# A nanobody against an ETS domain-containing protein

Target, an ETS domain-containing protein: GSGPIQLWQFLLELLMDATCQNFICWTGDGWEFKLTDPDEVAKKWGARKNKPKMNYEKLSRGLRYYYDKNIIHKTSGKRYVYRFVCDMEGLLGGCTPGRLFQIYGLTPQSDKEGGEM

Starting nanobody, numbered sequentially along the chain: QVQLVESGGGLVQAGGSLRLSCAASGRTSSVLAMGWFRQAQGKEREFVATIILFNGRTYYTNSVKGRFTISRDDATNTVYLQMNSLKPEDTAIYYCAAAKNLGGNAFYNVADYDYWGQGTQVTVSS

Structure prediction before any mutation:
Amino acid sequence: GSGPIQLWQFLLELLMDATCQNFICWTGDGWEFKLTDPDEVAKKWGARKNKPKMNYEKLSRGLRYYYDKNIIHKTSGKRYVYRFVCDMEGLLGGCTPGRLFQIYGLTPQSDKEGGEM
Amino acid sequence: QVQLVESGGGLVQAGGSLRLSCAASGRTSSVLAMGWFRQAQGKEREFVATIILFNGRTYYTNSVKGRFTISRDDATNTVYLQMNSLKPEDTAIYYCAAAKNLGGNAFYNVADYDYWGQGTQVTVSS
Repeated sequence: GSGPIQLWQFLLELLMDATCQNFICWTGDGWEFKLTDPDEVAKKWGARKNKPKMNYEKLSRGLRYYYDKNIIHKTSGKRYVYRFVCDMEGLLGGCTPGRLFQIYGLTPQSDKEGGEM
Repeated sequence: QVQLVESGGGLVQAGGSLRLSCAASGRTSSVLAMGWFRQAQGKEREFVATIILFNGRTYYTNSVKGRFTISRDDATNTVYLQMNSLKPEDTAIYYCAAAKNLGGNAFYNVADYDYWGQGTQVTVSS
């Protein structure tokens, strides 16, 4: 079985995985990401923690815990959009977002609710 | 594109220890995880352990938890499996595997690993 994984670590594992981009993706603005299918993310989190009643409401409460800890902040005015605000470059061996996307075959998806016009 | 070479297998008495090594070469920068699977004669290949390379998290099948430890040396692109308190039931060919994608939680799944070594035999005598 898995060891005790924290939610931010789980989200990062999904964000590094190109096959998960249809339900969670980087937006291309630094370490900002969007839960494009929040219910699917919550379902996968529930499966990881063996908590089948997990849903986005409960997951989002876990994300709010991170705001005061400066791990993840919510992007104001954008639905389901968050940002890692911890030292991601230190965690990833000096890797910038653009280099990470190239290495792992990730295609950032800008958040069109706020910006296409 | 990624080559994996296992070493460290052999014959050992029950209760003994072995350390397996897996050296990765080639285009290793895109590898998300490295792990070990095993296949006993007449059985399907089964998950043993994996390590997620960017954060160091490790995962183990229940039958080896507390006895086996997976670790890595980033400087040499080498992953190790320290196998302690070995039992005859651990006898198998051990395969190193590497994945570019894990499908959100598929690190147990043989089908989600993209690269495989040729295997190293571990035999545990009673």

All structures and binding effects here are computed rather than measured, and they may be mistaken.

## CDR2 and the loops around it

The first design carries Tyr59His in CDR2, where the tyrosine hydrogen-bonds to the target's Glu13 and Arg48. When you put this mutation into the binder, predicted affinity falls sharply, and no reliable bound pose emerges. Histidine may be too short to reach the same partners.

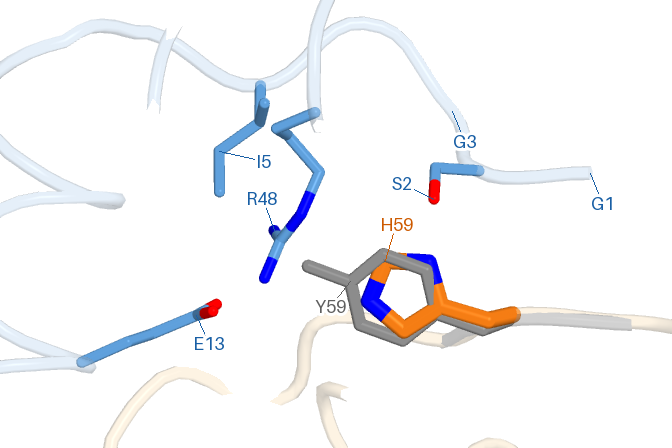
Tyr59His overlaid on the starting pose, with the old side chain gray, the new one orange, and target residues including Glu13 and Arg48 blue. Each close-up shows one of several predicted models, with close polar atoms joined by dashes; the text counts only contacts that most of the models share.

Arg57Lys changes an arginine that lies against the target's Ile5 and Gln9 and hydrogen-bonds to Gln9 and the Gly3 backbone. It appears highly detrimental to modelled binding, leaving the nanobody's placement uncertain. Lysine keeps the charge, so the reach and hydrogen-bonding geometry of the guanidinium group probably matter.

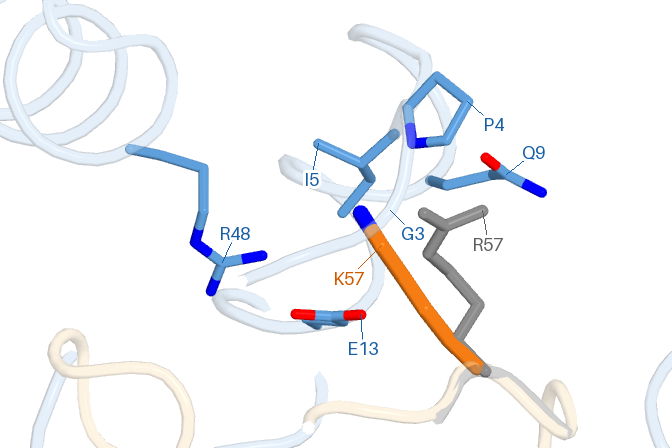
Arg57Lys overlaid on the starting pose near target Gly3, Ile5 and Gln9.

Val31Leu + Asn101Arg alters a CDR1 valine that grazes the target's Tyr104 and a CDR3 asparagine that rests on its Thr19. The pair is expected to lower affinity greatly. There are no dependable new contacts to inspect, and either larger side chain could be crowding its surroundings.

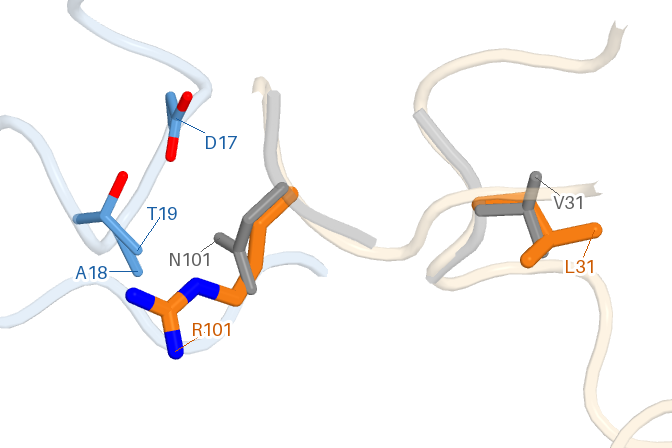
Val31Leu + Asn101Arg overlaid on the starting pose, with target Asp17, Ala18 and Thr19.

In Phe54Ser + Lys100Arg, the CDR2 phenylalanine starts out among the target's Leu12, Glu13, Met16 and Leu92, while the CDR3 lysine has no lasting contact. This combination seems to hurt predicted binding badly, and the pose becomes unreliable. I suspect the loss of the ring from a largely hydrophobic patch, though the mutations are not separated.

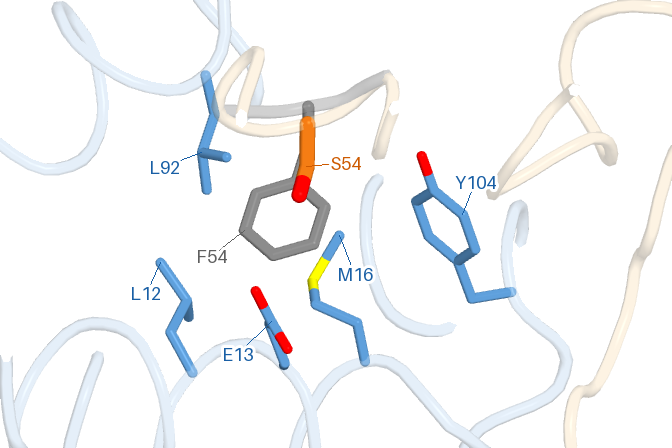
Phe54Ser overlaid on the starting pose among target Leu12, Glu13, Met16 and Leu92.

Ile52Val + Asn109Arg changes a CDR2 isoleucine that brushes the target's Glu13 and a CDR3 asparagine with no regular partner. Where these mutations are made, computed affinity drops steeply and no clear binding mode remains. Such sparse contacts do not explain the result, and the starting nanobody is still the best design so far.

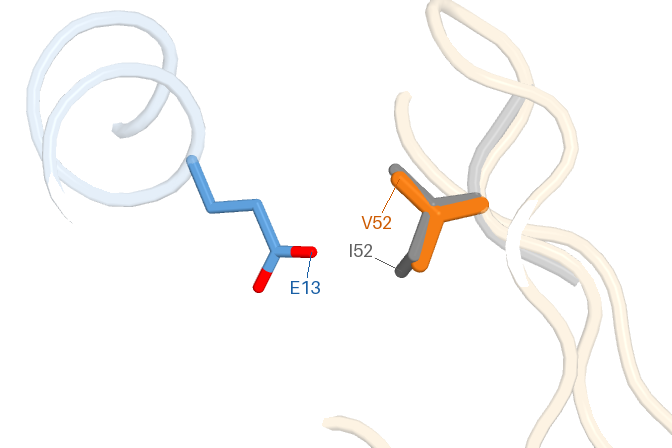
Ile52Val overlaid on the starting pose beside target Glu13.

## CDR3 and the CDR1 edge

Gly103Tyr replaces a CDR3 glycine whose backbone hydrogen-bonds to the target's Asp17. Owing to this mutation, the modelled complex weakens greatly and loses its defined arrangement. Glycine allows close approach and unusual backbone angles, and the loop may need either to reach Asp17.

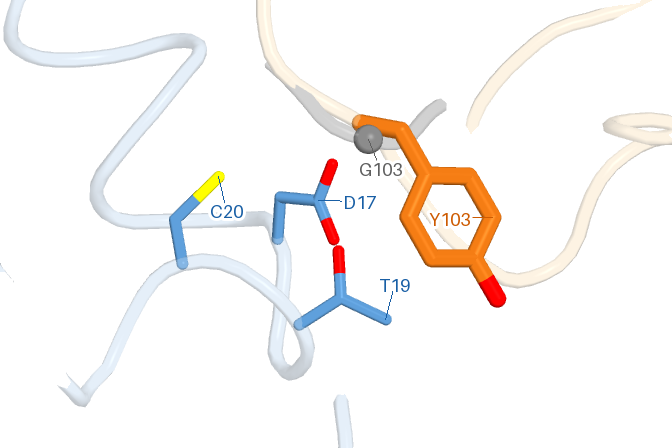
Gly103Tyr overlaid on the starting pose near target Asp17, Thr19 and Cys20.

Val31Ile returns to the CDR1 valine that grazes the target's Tyr104. When you put isoleucine here, predicted affinity rises substantially, and this becomes the best design so far. Ile31 also only skims Tyr104, so direct contact does not explain the gain. Perhaps a little more bulk, with valine's beta branching retained, steadies CDR1. Ile31 is carried forward.

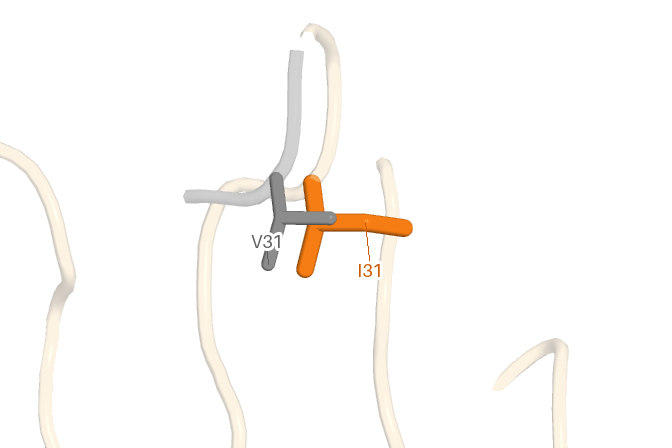
Val31Ile, with no target residue close enough to be drawn.

Ser29Gln + Tyr108Arg changes a CDR1 serine in marginal contact with the target's Ile103 and a CDR3 tyrosine with no persistent contact. Against the Ile31 design, the pair appears very detrimental to predicted binding. No trustworthy pose results, and the old contacts point to neither mutation.

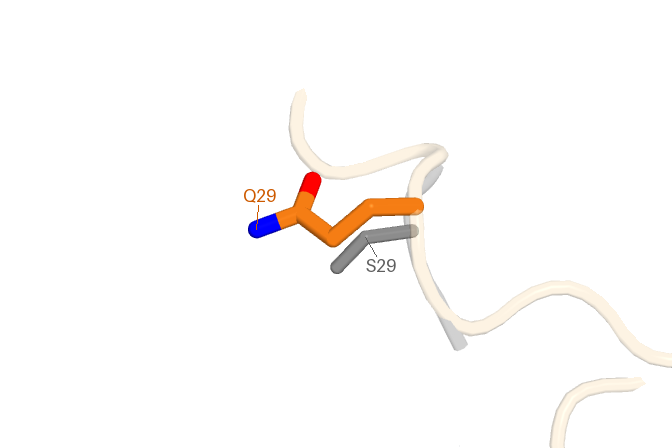
Ser29Gln overlaid on the earlier pose, with no target residue near enough to show.

Gly104Lys + Asn105His alters neighbours in CDR3. The glycine backbone hydrogen-bonds to the target's Asp17 and Arg48, and the asparagine to Arg48 and the Lys44 backbone. These mutations are expected to lower affinity severely, and the bound geometry is unresolved. Lysine may be unwelcome near basic target residues, or either replacement may distort the loop.

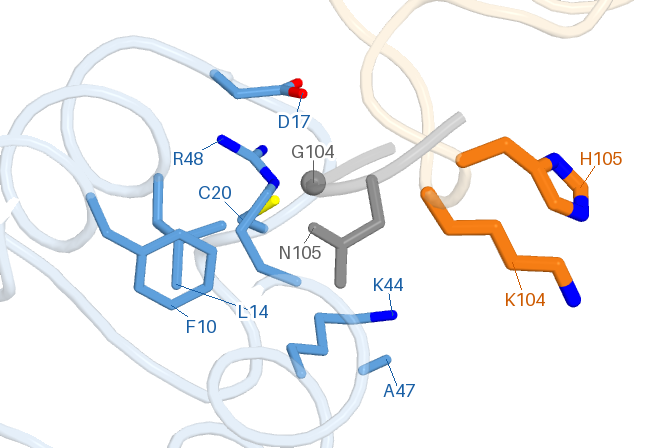
Gly104Lys + Asn105His overlaid on the earlier pose near target Asp17, Lys44 and Arg48.

Ser29Gln now comes alone, at the serine bordering the target's Ile103. It seems to hurt computed binding badly, again without a credible pose. Glutamine is therefore enough to account for the loss seen alongside Tyr108Arg, although the serine's faint contact does not tell us why.

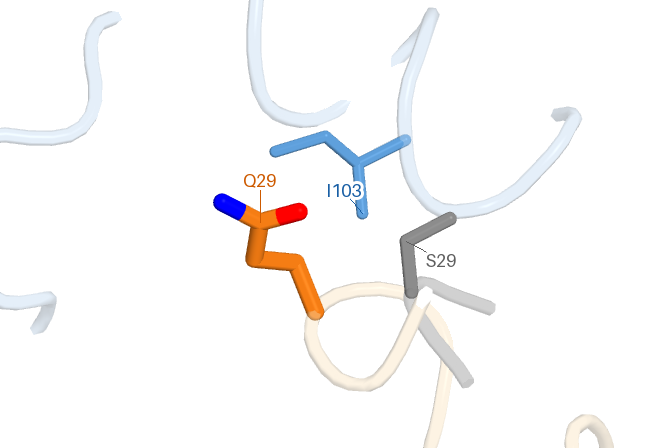
Ser29Gln beside target Ile103.

Gly56Asp + Asn105Ile replaces a CDR2 glycine that just reaches the target's Ser2 and the asparagine bonded to its Lys44 and Arg48. Where both are made, predicted affinity slips a long way, with no settled docking. Isoleucine cannot make side-chain hydrogen bonds, but aspartate could also strain the CDR2 turn.

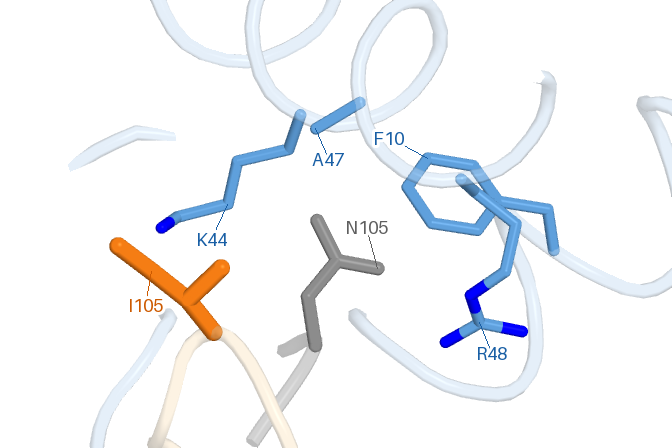
Asn105Ile overlaid on the earlier pose among target Phe10, Lys44, Ala47 and Arg48.

Gly103Arg revisits the glycine whose backbone binds the target's Asp17. With this mutation, the computed complex weakens markedly and its pose is doubtful. Arginine could in principle pair with aspartate, so this result, like the tyrosine one, suggests that space or backbone shape matters more than charge.

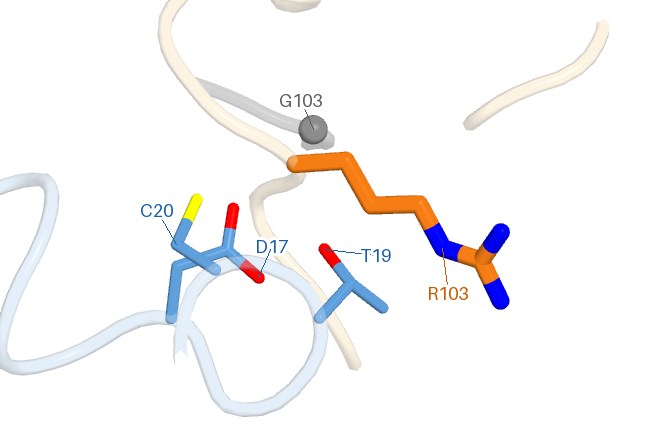
Gly103Arg overlaid on the earlier pose near target Asp17, Thr19 and Cys20.

Tyr59Phe + Gly103Leu removes the hydroxyl from the tyrosine bonded to the target's Glu13 and Arg48, and replaces the same glycine next to its Asp17. When you put both in, modelled affinity falls far below the Ile31 design, and no convincing complex forms. This fits a need for glycine at binder position 103, though the missing hydroxyl may contribute.

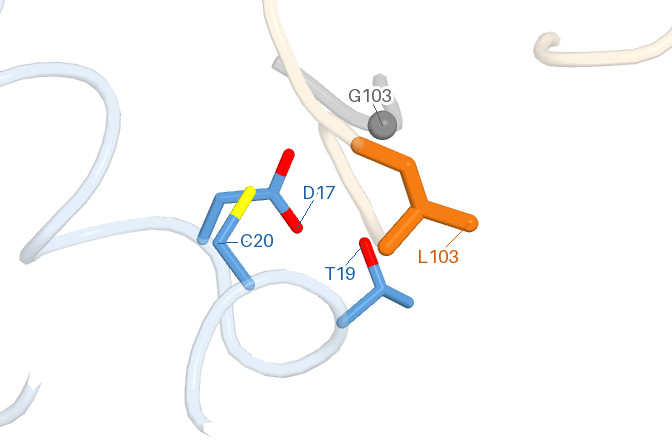
Gly103Leu overlaid on the earlier pose near target Asp17, Thr19 and Cys20.

## The flanks of CDR3 and the interface rim

Phe107Gly + Tyr108Arg replaces two CDR3 aromatics. The phenylalanine lightly touches the target's Arg48, and the tyrosine has no stable partner. The pair appears beneficial to predicted binding, and both mutations join Ile31 in the best design so far.

Neither new residue holds a contact with the target. Elsewhere, binder Thr58 gains a hydrogen bond to the target's Ser2 backbone, framework Tyr60 settles against target Gly1, and binder Asn101 against target Asp17. The hydrogen bonds from binder Tyr59 to target Glu13 and from binder Gly104 to target Asp17 are lost. I read this as a reseating of the nanobody, which cannot be assigned to either mutation alone.

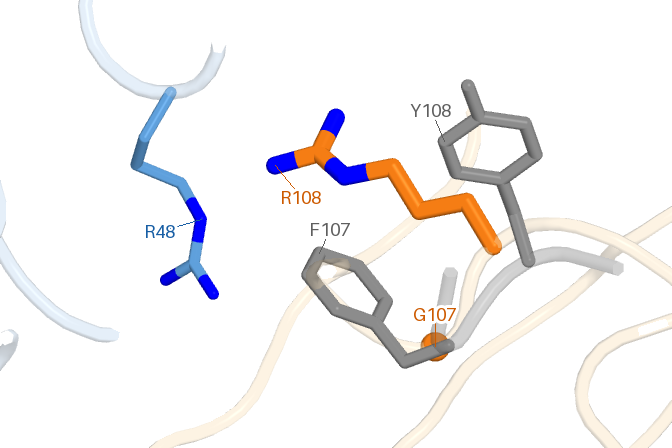
Phe107Gly + Tyr108Arg with target Arg48.

Ser29Glu + Asn101Lys changes the serine now grazing the target's Ile103 and Tyr104, and the asparagine that hydrogen-bonds to its Asp17 and leans on Asp17 and Thr19. The pair is expected to raise affinity, and both are kept in the new best design so far.

Glu29 stays in marginal contact, Lys101 retains only Thr19, and binder Ser30 now rests on the target's Tyr104. That added packing may help, as may longer-range attraction between lysine and Asp17. The contacts do not explain why glutamate is accommodated here when glutamine earlier is not, and the surrounding sequence has changed too.

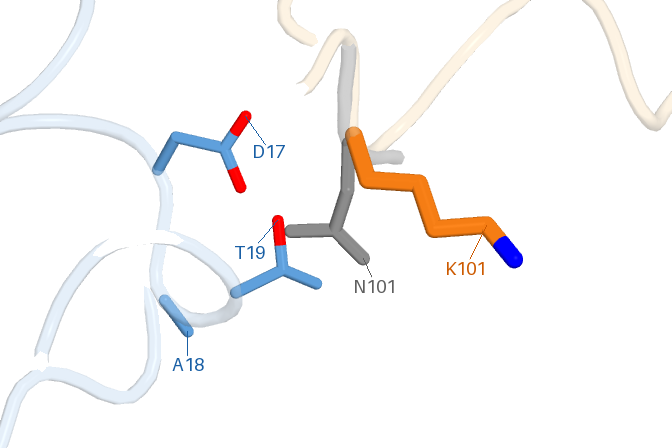
Asn101Lys with target Asp17, Ala18 and Thr19.

## The patch around target Met16

Leu32Glu + Phe54Val changes the CDR1 leucine lying against the target's Met16, Asp17 and Tyr104, and the phenylalanine among its Leu12, Glu13, Met16 and Leu92. This seems to hurt predicted binding greatly, leaving no reliable pose, and neither mutation is kept. Glutamate brings negative charge near Asp17 and valine covers less hydrophobic surface, so either could be responsible.

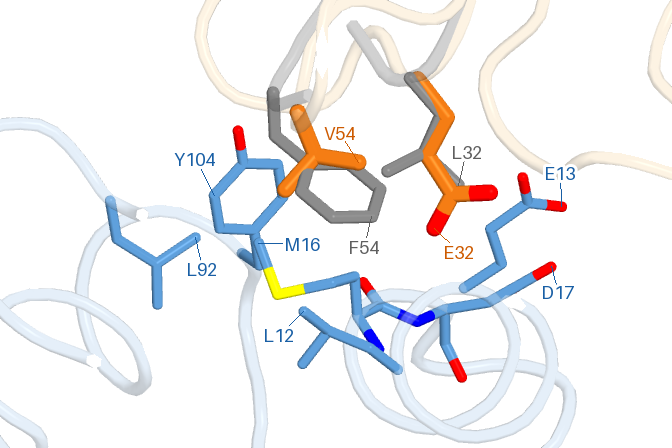
Leu32Glu + Phe54Val overlaid on the earlier pose, with target Leu12, Glu13, Met16, Asp17, Leu92 and Tyr104.

## The whole interface

The best design overall carries Ser29Glu + Val31Ile + Asn101Lys + Phe107Gly + Tyr108Arg. It is predicted to bind far better than the start, with a confidently modelled interface.

Final sequence: QVQLVESGGGLVQAGGSLRLSCAASGRTESILAMGWFRQAQGKEREFVATIILFNGRTYYTNSVKGRFTISRDDATNTVYLQMNSLKPEDTAIYYCAAAKKLGGNAGRNVADYDYWGQGTQVTVSS

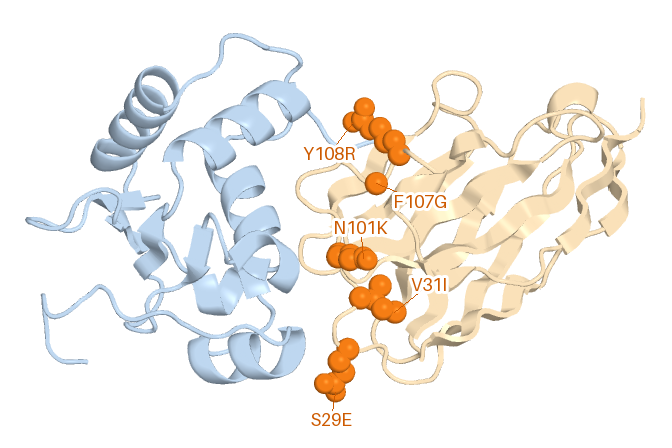
The final complex, with the target pale blue, the binder pale orange, and side chains that differ from the start as orange spheres.

The predictions favor a hydrophobic centre, with binder Leu32 and the aromatic Phe54 around the target's Met16, although both are only ever mutated in pairs. Beside it they favor arginine over lysine at 57, facing the target's Gly3, Ile5 and Gln9, while binder Thr58 and Tyr60 hold the target's N-terminal end. Tyrosine is preferred to histidine at 59, even though its original hydrogen bonds do not persist.

Binder residues 102 to 105 engage the target's Asp17, Lys44 and Arg48 through their backbone. Here the predictions favor keeping Gly103 and, less certainly, Gly104 and Asn105. The room for gains lies at the margins: isoleucine at 31, Gly107 together with Arg108, and Glu29 together with Lys101. They argue against bulky side chains at 103, glutamine at 29, and combinations that shrink the hydrophobic centre or make it polar.